Nanobody design against a Burkholderiales TonB C-terminal domain-containing protein

Target, TonB C-terminal domain-containing protein: MAITQVEYLTPPNLVYPTASKRLNESGRVHVRVLVDDQGLPRQMLLQRSSGFSRLDDAALATVKATRFKPYTENGVAQPFWVVMPLVFEMER

Starting nanobody, numbered sequentially along the chain: QVQLQESGGGLVQAGGSLRLSCAASGFTFSDYYMGWYRQAPGKEREFVAAIGRSGRINYADSVKGRFTISRDNAKNTVYLQMNSLKPEDTAVYYCAALRISPDGLYMYWGQGTQVTVSS

Predicted starting complex, target first:
């Protein structure tokens, strides 16, 4: 399922870790998520690491706390996979 | 450059009301979920309300029926009307913008505005 088609009950709360800001760590974390038929993130796989464990852990925690709108097909709730590319960039 | 500026916080007695505003610049609402989060001392930042790109609205259970999120697209401003306030609503309230695009999810935060509800 494309990330732009996903709807949320509780949207991702991506907070840049304070230590990562101090250390100028930045990058992208791609989390592959199995969303169950209740909208819960049942499985999370680190598809792409940022190269920094703090950013990777923050991304996984963000996804764990996210609540998705259940996907329905012909009126029946279905599980789905989505890749969430979470971006940590420094403001200039 | 994305910028978010909250206003409207303050001290209010329990049962009272406040209206928070968040003026946004450097982007359009068409690409962003806009939301309010809050953080009480010693607690983690928690979701309060969001309004999506299509206008879909979601609230935390703790504020449903008391808080109303809205937006004015002409002014790039999002609002949080807070009614029937309780001491447990005391927190710093943050405006947030979440961009969802094919290349990534990007999140931007305001500086926060203090809301204090006295008993």
């Amino acid at each position: 399922m494309a990330i732009t088609q996903v709807e949320y009950l509780t949207p991702p709360n991506l907070v840049y870790p304070t230590a990562s800001k101090r250390l100028n760590e930045s990058g992208r974390v791609h989390v592959r998520v199995l969303v169950d038929d209740q909208g819960l993130p049942r499985q999370m796989l680190l598809q792409r690491s940022s190269g920094f464990s703090r950013l990777d852990d923050a991304a996984l925690a963000t996804v764990k706390a996210t609540r998705f709108k259940p996907y329905t097909e012909n009126g029946v709730a279905q599980p789905f996979w989505v890749v969430m590319p979470l971006v940590f960039e420094m403001e200039r | 450059q994305v910028q978010l500026q909250e206003s409207g916080g303050g001290l209010v007695q329990a049962g009272g009301s406040l209206r928070l505003s968040c003026a946004a610049s450097g982007f359009t609402f068409s690409d962003y979920y806009m939301g309010w989060y809050r953080q009480a001392p010693g607690k983690e930042r928690e979701f309060v309300a969001a309004i999506g790109r299509s206008g879909r609205i979601n609230y935390a259970d703790s504020v449903k029926g008391r808080f109303t999120i809205s937006r004015d697209n002409a002014k790039n401003t999002v609002y949080l009307q807070m009614n029937s306030l309780k001491p447990e609503d005391t927190a710093v309230y943050y405006c947030a913008a979440l961009r969802i695009s094919p290349d990534g999810l990007y999140m931007y935060w305001g500086q926060g505005t203090q809301v204090t509800v006295s008993s």

All structures and effects on binding here were computed from a model of the interface, and none was measured.

1. The starting nanobody served as the first reference. The change p.Tyr106Val replaced a CDR3 tyrosine that hydrogen-bonded to target Arg28 and lay against target Val87 and Glu89. The variant was predicted to associate with the target far less readily than the reference. It could not be placed reliably, so its contacts were unknown. Valine presumably lacked both the reach of the ring and a polar group for the arginine.

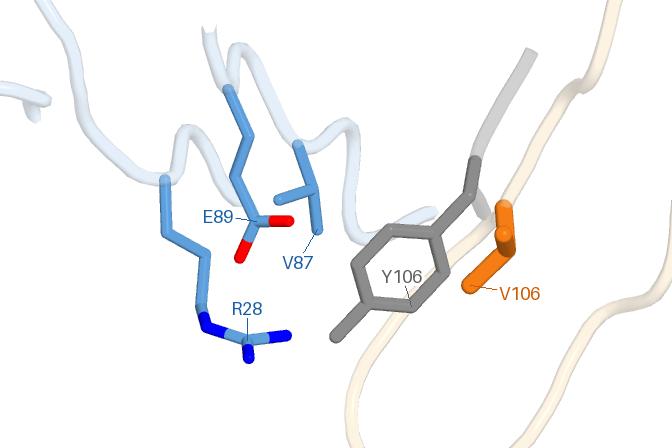
The binder change p.Tyr106Val, with the old side chain in gray, the new one in orange, and target Arg28, Val87 and Glu89 in blue. The close-ups each come from a single predicted structure, whose polar contacts are dashed; the text counts only contacts that most of the models share.

2. The change p.Gly104Pro altered a CDR3 glycine that only grazed target Arg28, Pro85 and Val87. With proline there, affinity was expected to decrease sharply from that of the reference. No dependable binding arrangement emerged. Proline adds bulk and restricts the backbone, and either might have disturbed the neighboring binder Leu105, whose backbone hydrogen-bonded to that of target Pro85 and Val87.

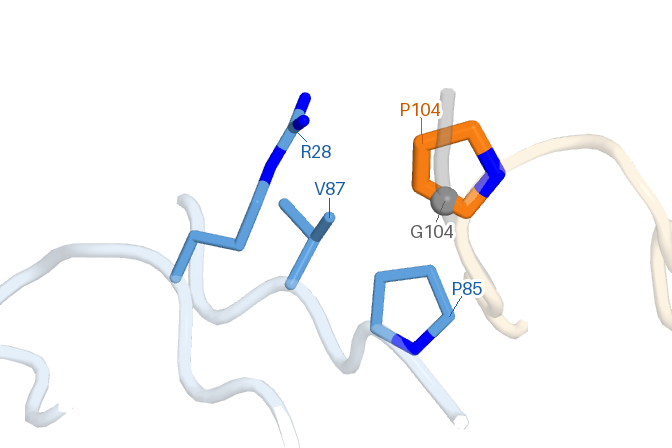
The site of p.Gly104Pro with target Arg28, Pro85 and Val87.

3. The change p.Tyr106Asn put a small amide in place of the ring that met target Arg28, Val87 and Glu89. Under this change, predicted affinity went down relative to the reference. Asn106 still touched target Val87 but lost the Arg28 hydrogen bond and the Glu89 contact. Among other shifts, binder Asp103 lost its salt bridge to target Arg28. Since neither valine nor asparagine had matched tyrosine, the position appeared to need its long, polar-tipped ring.

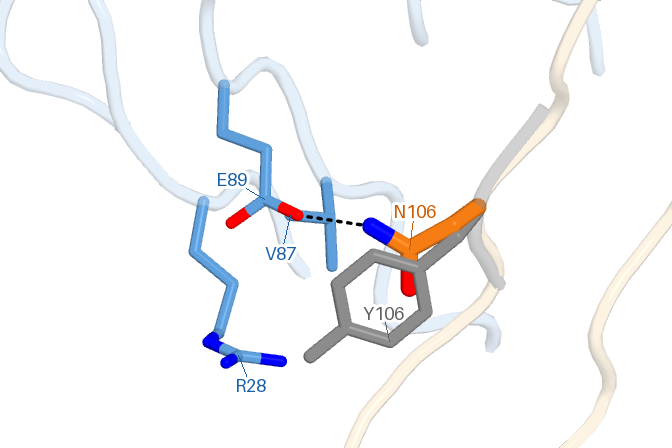
The site of p.Tyr106Asn with target Arg28, Val87 and Glu89.

4. The change p.Met107Gln replaced a CDR3 methionine resting on target Asn13 and Leu14. The computed outcome was no real difference in binding, and the reference stayed. Gln107 kept only the contact with target Leu14. Glutamine is about as long as methionine, which may have let it fill much the same space despite its greater polarity.

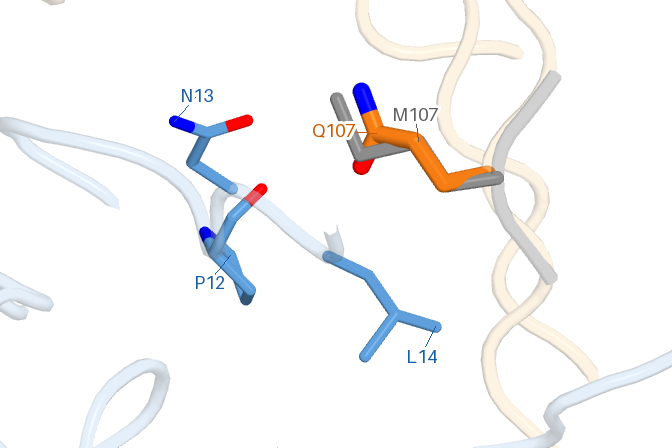
The site of p.Met107Gln with target Pro12, Asn13 and Leu14.

5. The change p.Phe29Val shrank a CDR1 residue that had no consistent contact with the target. In the prediction, the variant looked like a better binder than the reference, and it became the new reference. Val29 did not engage the target either, and binder Met107 lost its contact with target Asn13. The contacts did not explain the gain, although an indirect effect on loop shape was possible.

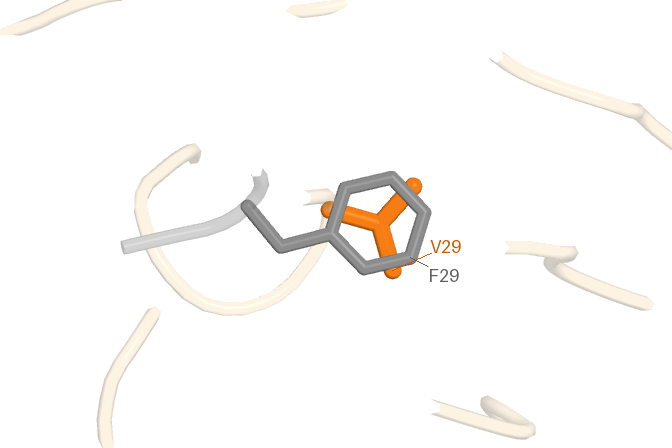
The site of p.Phe29Val, with no target residue near enough to be drawn.

6. The change p.Asn58Asp gave a negative charge to a CDR2 residue lying against target Leu9. With it, the modelled hold on the target loosened greatly compared with the reference. Asp58 still touched that leucine, while binder Arg56 lost contact with target Lys69. Aspartate and asparagine are nearly the same shape, so charge was the likely cause: a carboxylate is costly to shield from water beside a hydrophobic residue, and it lacks the amide's hydrogen-bond donor.

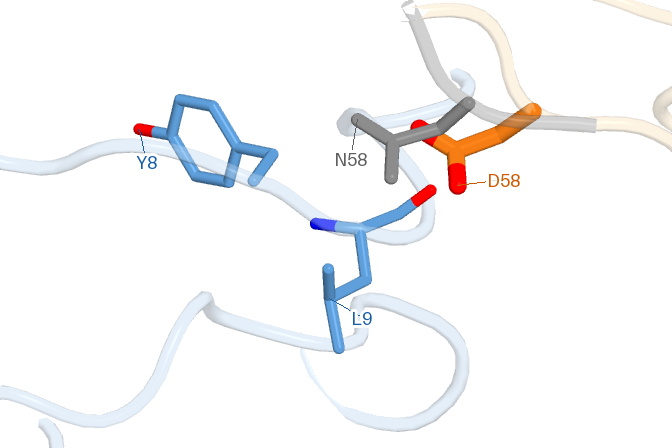
The site of p.Asn58Asp with target Tyr8 and Leu9.

7. The change p.Leu105Trp enlarged a CDR3 leucine that nestled against target Ile3, Met84 and Leu86 and paired its backbone with target Pro85 and Val87. The variant was predicted to associate much less readily than the reference. The modelled complex was too uncertain to yield contacts. The bulky indole probably fitted this hydrophobic patch less comfortably than leucine did.

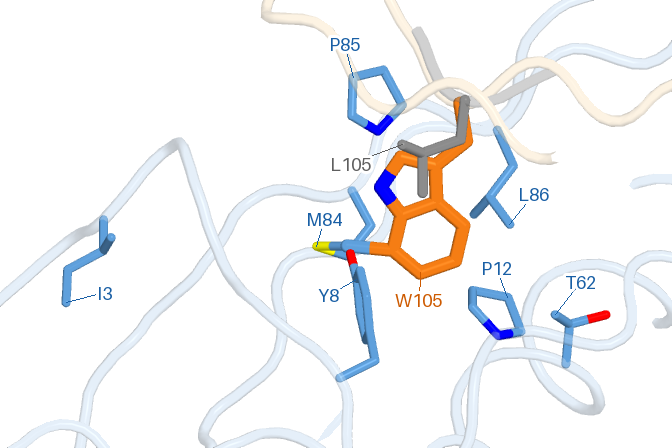
The site of p.Leu105Trp among target residues including Ile3, Met84, Pro85 and Leu86.

8. The change p.Gly104Trp put a large side chain where glycine had lightly brushed target Arg28, Pro85 and Val87. Affinity was expected to fall steeply below that of the reference. The nanobody had no trustworthy placement on the target. Together with the proline result, this suggested that the loop relied on glycine's small size or its backbone freedom.

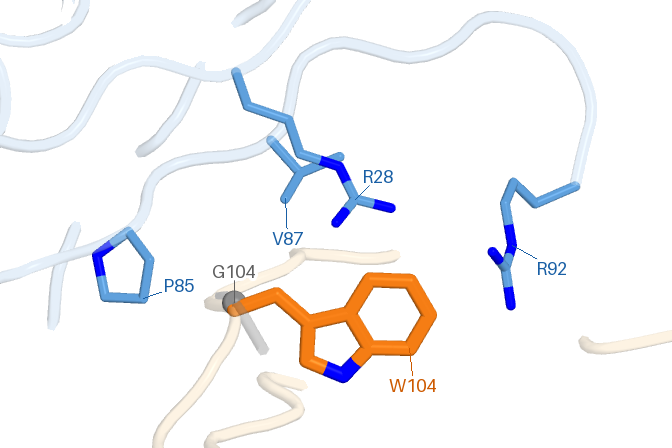
The site of p.Gly104Trp with target Arg28, Pro85, Val87 and Arg92.

9. The change p.Asp103Tyr replaced a CDR3 aspartate that engaged target Arg28 through a salt bridge and a backbone hydrogen bond. Under this change, predicted affinity held steady, and the reference was kept. Tyr103 retained the backbone bond without the salt bridge. Binder Tyr106 traded its hydrogen bond to target Arg28 for one to the backbone of target Glu89. The charge seemed dispensable, perhaps because the backbone bond did not depend on it.

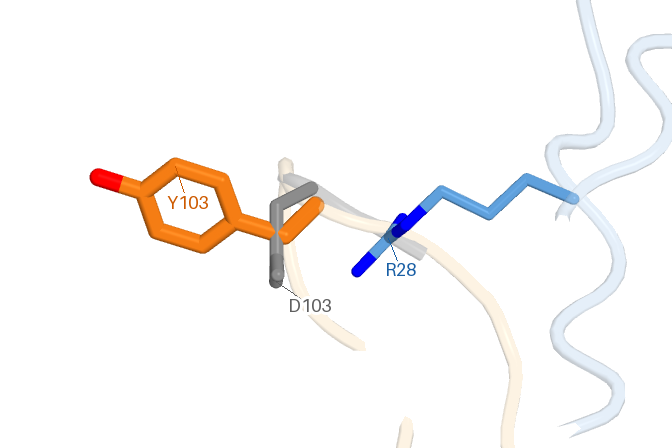
The site of p.Asp103Tyr with target Arg28.

10. The change p.Leu98Ile moved the branch point of a CDR3 side chain that sat against target Pro12. The computed outcome was a large gain in binding, and this design, also carrying Val29, became the reference. Ile98 itself only skimmed target Pro11 and Pro12. However, binder Tyr37 gained a hydrogen bond to the Pro12 backbone, binder Leu105 reached the same proline, and binder Met107 regained target Asn13. Binder Leu105 and Trp109 lost contact with target Met84 and Asn13, respectively. Isoleucine may have helped by letting its neighbors settle around the target loop.

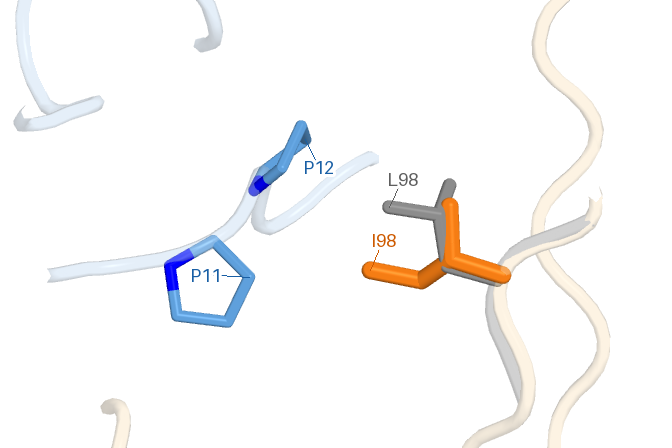
The site of p.Leu98Ile with target Pro11 and Pro12.

11. The change p.Asn58Gln lengthened the CDR2 amide beside target Leu9. In the prediction, the variant looked like a worse binder than the reference. Gln58 kept that contact and no others shifted, so the contacts offered no explanation. Read alongside the aspartate result, it suggested that both short length and neutrality mattered here.

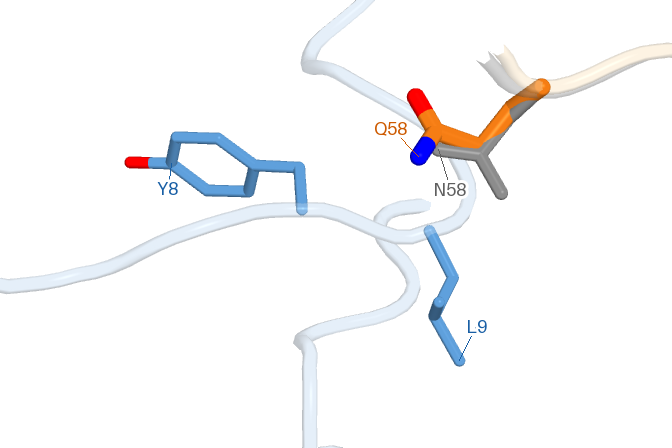
The site of p.Asn58Gln with target Tyr8 and Leu9.

12. The change p.Tyr33Leu replaced a CDR1 tyrosine that leaned on target Tyr8 and hydrogen-bonded to its backbone. With leucine, the modelled hold on the target tightened, and the change joined Val29 and Ile98 in a new reference. Leu33 touched both Tyr8 and Pro11 of the target, while binder Asn58 now hydrogen-bonded to the Tyr8 backbone. The smaller hydrophobic side chain probably fitted the proline better, with the asparagine making up for the lost hydroxyl.

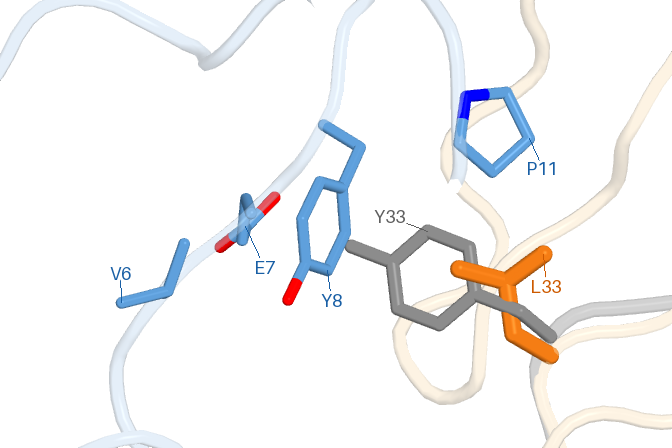
The site of p.Tyr33Leu with target Val6, Glu7, Tyr8 and Pro11.

13. The change p.Leu105Trp recurred on the updated reference, where leucine touched target Pro12 and Leu86 and paired its backbone with target Pro85 and Val87. The variant was predicted to associate less readily than the reference. Trp105 kept those interactions, added contacts with target Ile3, Leu14 and Pro85, and hydrogen-bonded to target Tyr8. Binder Ala50, however, lost target Pro11. The ring found room this time, but possibly at a cost to the surrounding fit that its extra contacts did not repay.

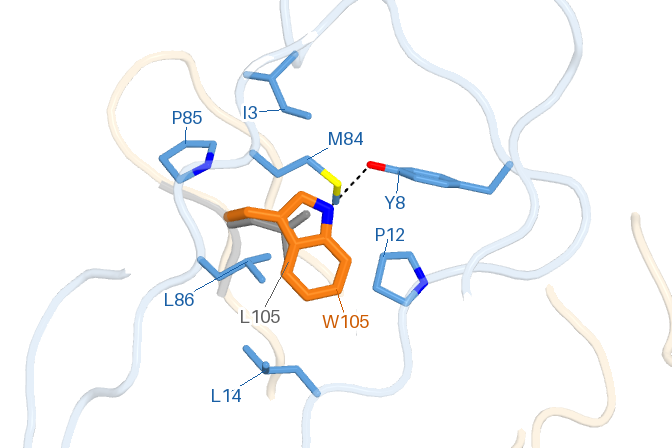
The site of p.Leu105Trp among target residues including Ile3, Tyr8, Pro12, Leu14 and Leu86.

14. The change p.Ile98Leu restored the original residue where isoleucine made only glancing contact with target Pro11 and Pro12. The computed outcome was essentially unaltered binding, so the reference kept Ile98. Leu98 again rested on target Pro12, binder Leu105 recovered target Ile3 and Met84, and binder Ile100 shifted from target Ile3 to Thr4. Isoleucine's earlier advantage thus seemed to depend on context, perhaps because binder Leu33 now supported the same target loop.

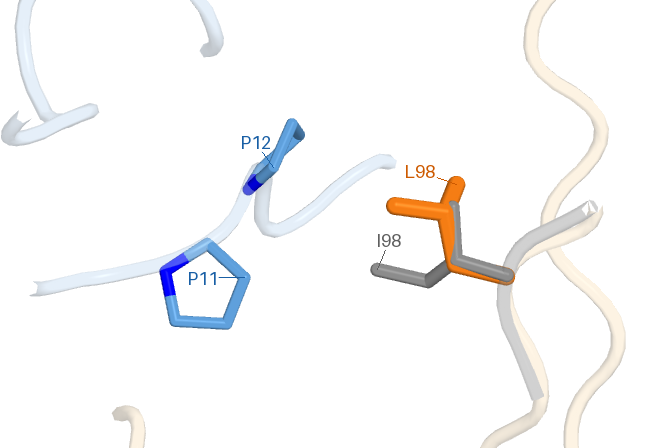
The site of p.Ile98Leu with target Pro11 and Pro12.

15. The change p.Gly104Pro was repeated on the current reference, whose glycine still lay at the edge of contact with target Arg28, Pro85 and Val87. Affinity was expected to decrease greatly. Pro104 pressed against target Pro85 and Val87, and binder Ser101 and Tyr106 gained hydrogen bonds to the target backbone. Yet binder Leu33, Ile100 and Pro102 lost target Pro11, Ile3 and Thr4, respectively. Proline probably reshaped the loop at the expense of the wider interface.

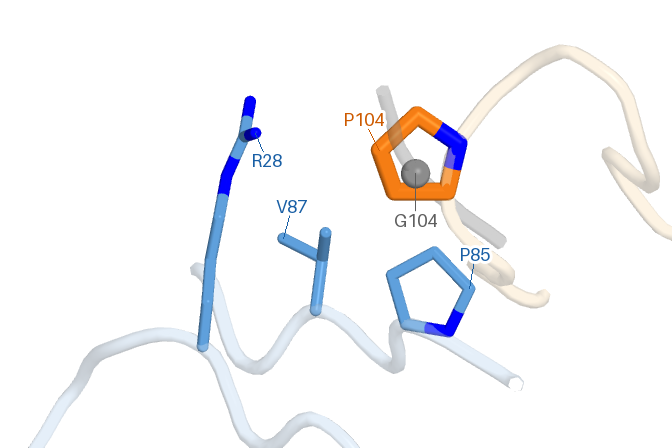
The site of p.Gly104Pro beside target Arg28, Pro85 and Val87.

16. The change p.Ser101Asp added a charge at a CDR3 position that scarcely reached target Ile3, Thr4 and Pro85. Under this change, predicted affinity stayed level, and the reference stood. Asp101 only brushed target Ile3 and Thr4, while binder Ile100 gained contact with that threonine. The side chain probably remained exposed enough to water to tolerate a charge.

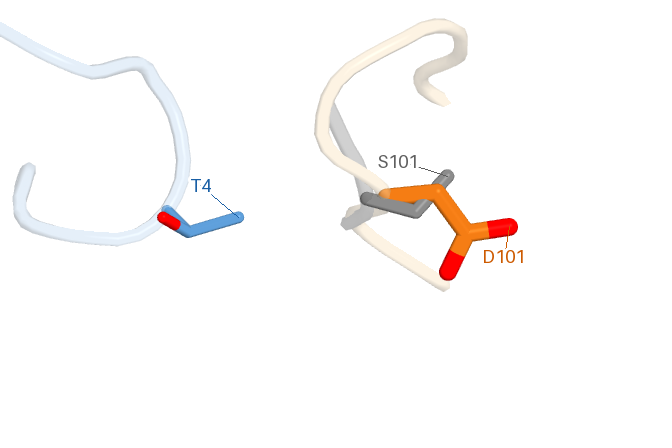
The site of p.Ser101Asp with target Thr4.

17. The change p.Arg53Thr shortened a CDR2 residue that hydrogen-bonded to the backbone of target Thr4. In the prediction, the variant looked like neither a better nor a worse binder than the reference, and it was not carried forward. Thr53 had no lasting target contact, while binder Ile100 gained one with target Tyr8. The arginine's bond apparently contributed little, or the new contact offset its loss.

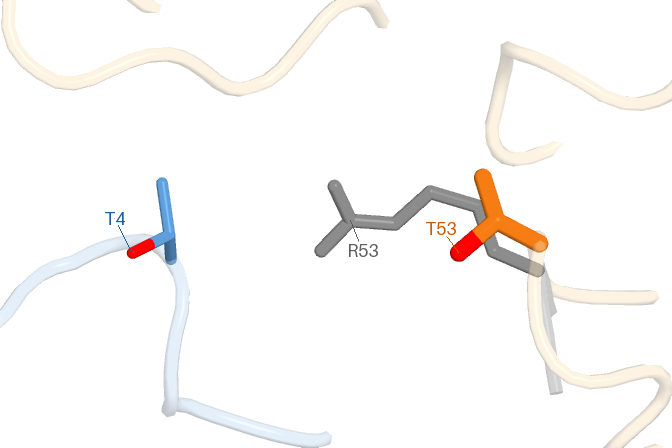
The site of p.Arg53Thr with target Thr4.

The best design overall was design 12, which carried p.Phe29Val, p.Tyr33Leu and p.Leu98Ile. It was predicted to bind far better than the starting nanobody, with a confidently modelled interface.

Its sequence was: QVQLQESGGGLVQAGGSLRLSCAASGFTVSDYLMGWYRQAPGKEREFVAAIGRSGRINYADSVKGRFTISRDNAKNTVYLQMNSLKPEDTAVYYCAAIRISPDGLYMYWGQGTQVTVSS

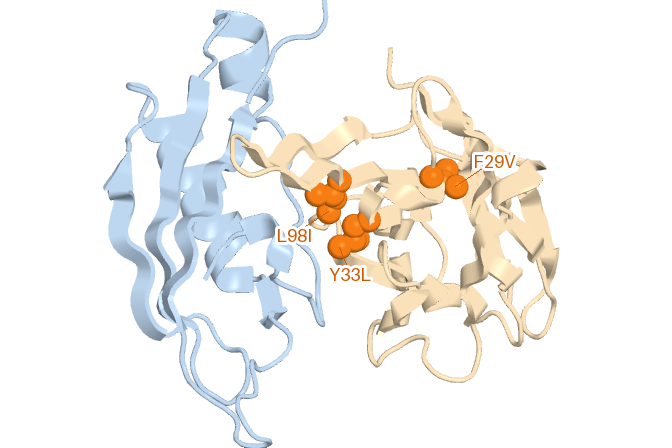
The whole final complex, with the target in pale blue, the binder in pale orange and the side chains that differ from the start as orange spheres.

The predictions favored a CDR3 that paired its backbone with the target strand at Pro85 and Val87. In the binder, this meant glycine at 104, leucine at 105 against target Leu86, and tyrosine at 106 reaching target Arg28. Along the target stretch from Tyr8 to Val15, they favored a short neutral amide at binder position 58 and leucine over tyrosine at 33. Isoleucine suited binder position 98, although leucine did about as well once Leu33 was present, and valine was preferred at 29, away from the interface. Binder framework residues Tyr37, Phe47 and Trp109 also lined that stretch, and binder Arg56 formed a salt bridge with target Glu7, but none of these was varied.

Binder positions 53, 101, 103 and 107 each tolerated the one substitution tried. The changes to avoid, by these predictions, were proline or tryptophan at 104, tryptophan at 105, valine or asparagine at 106, and a negative charge or longer amide at 58.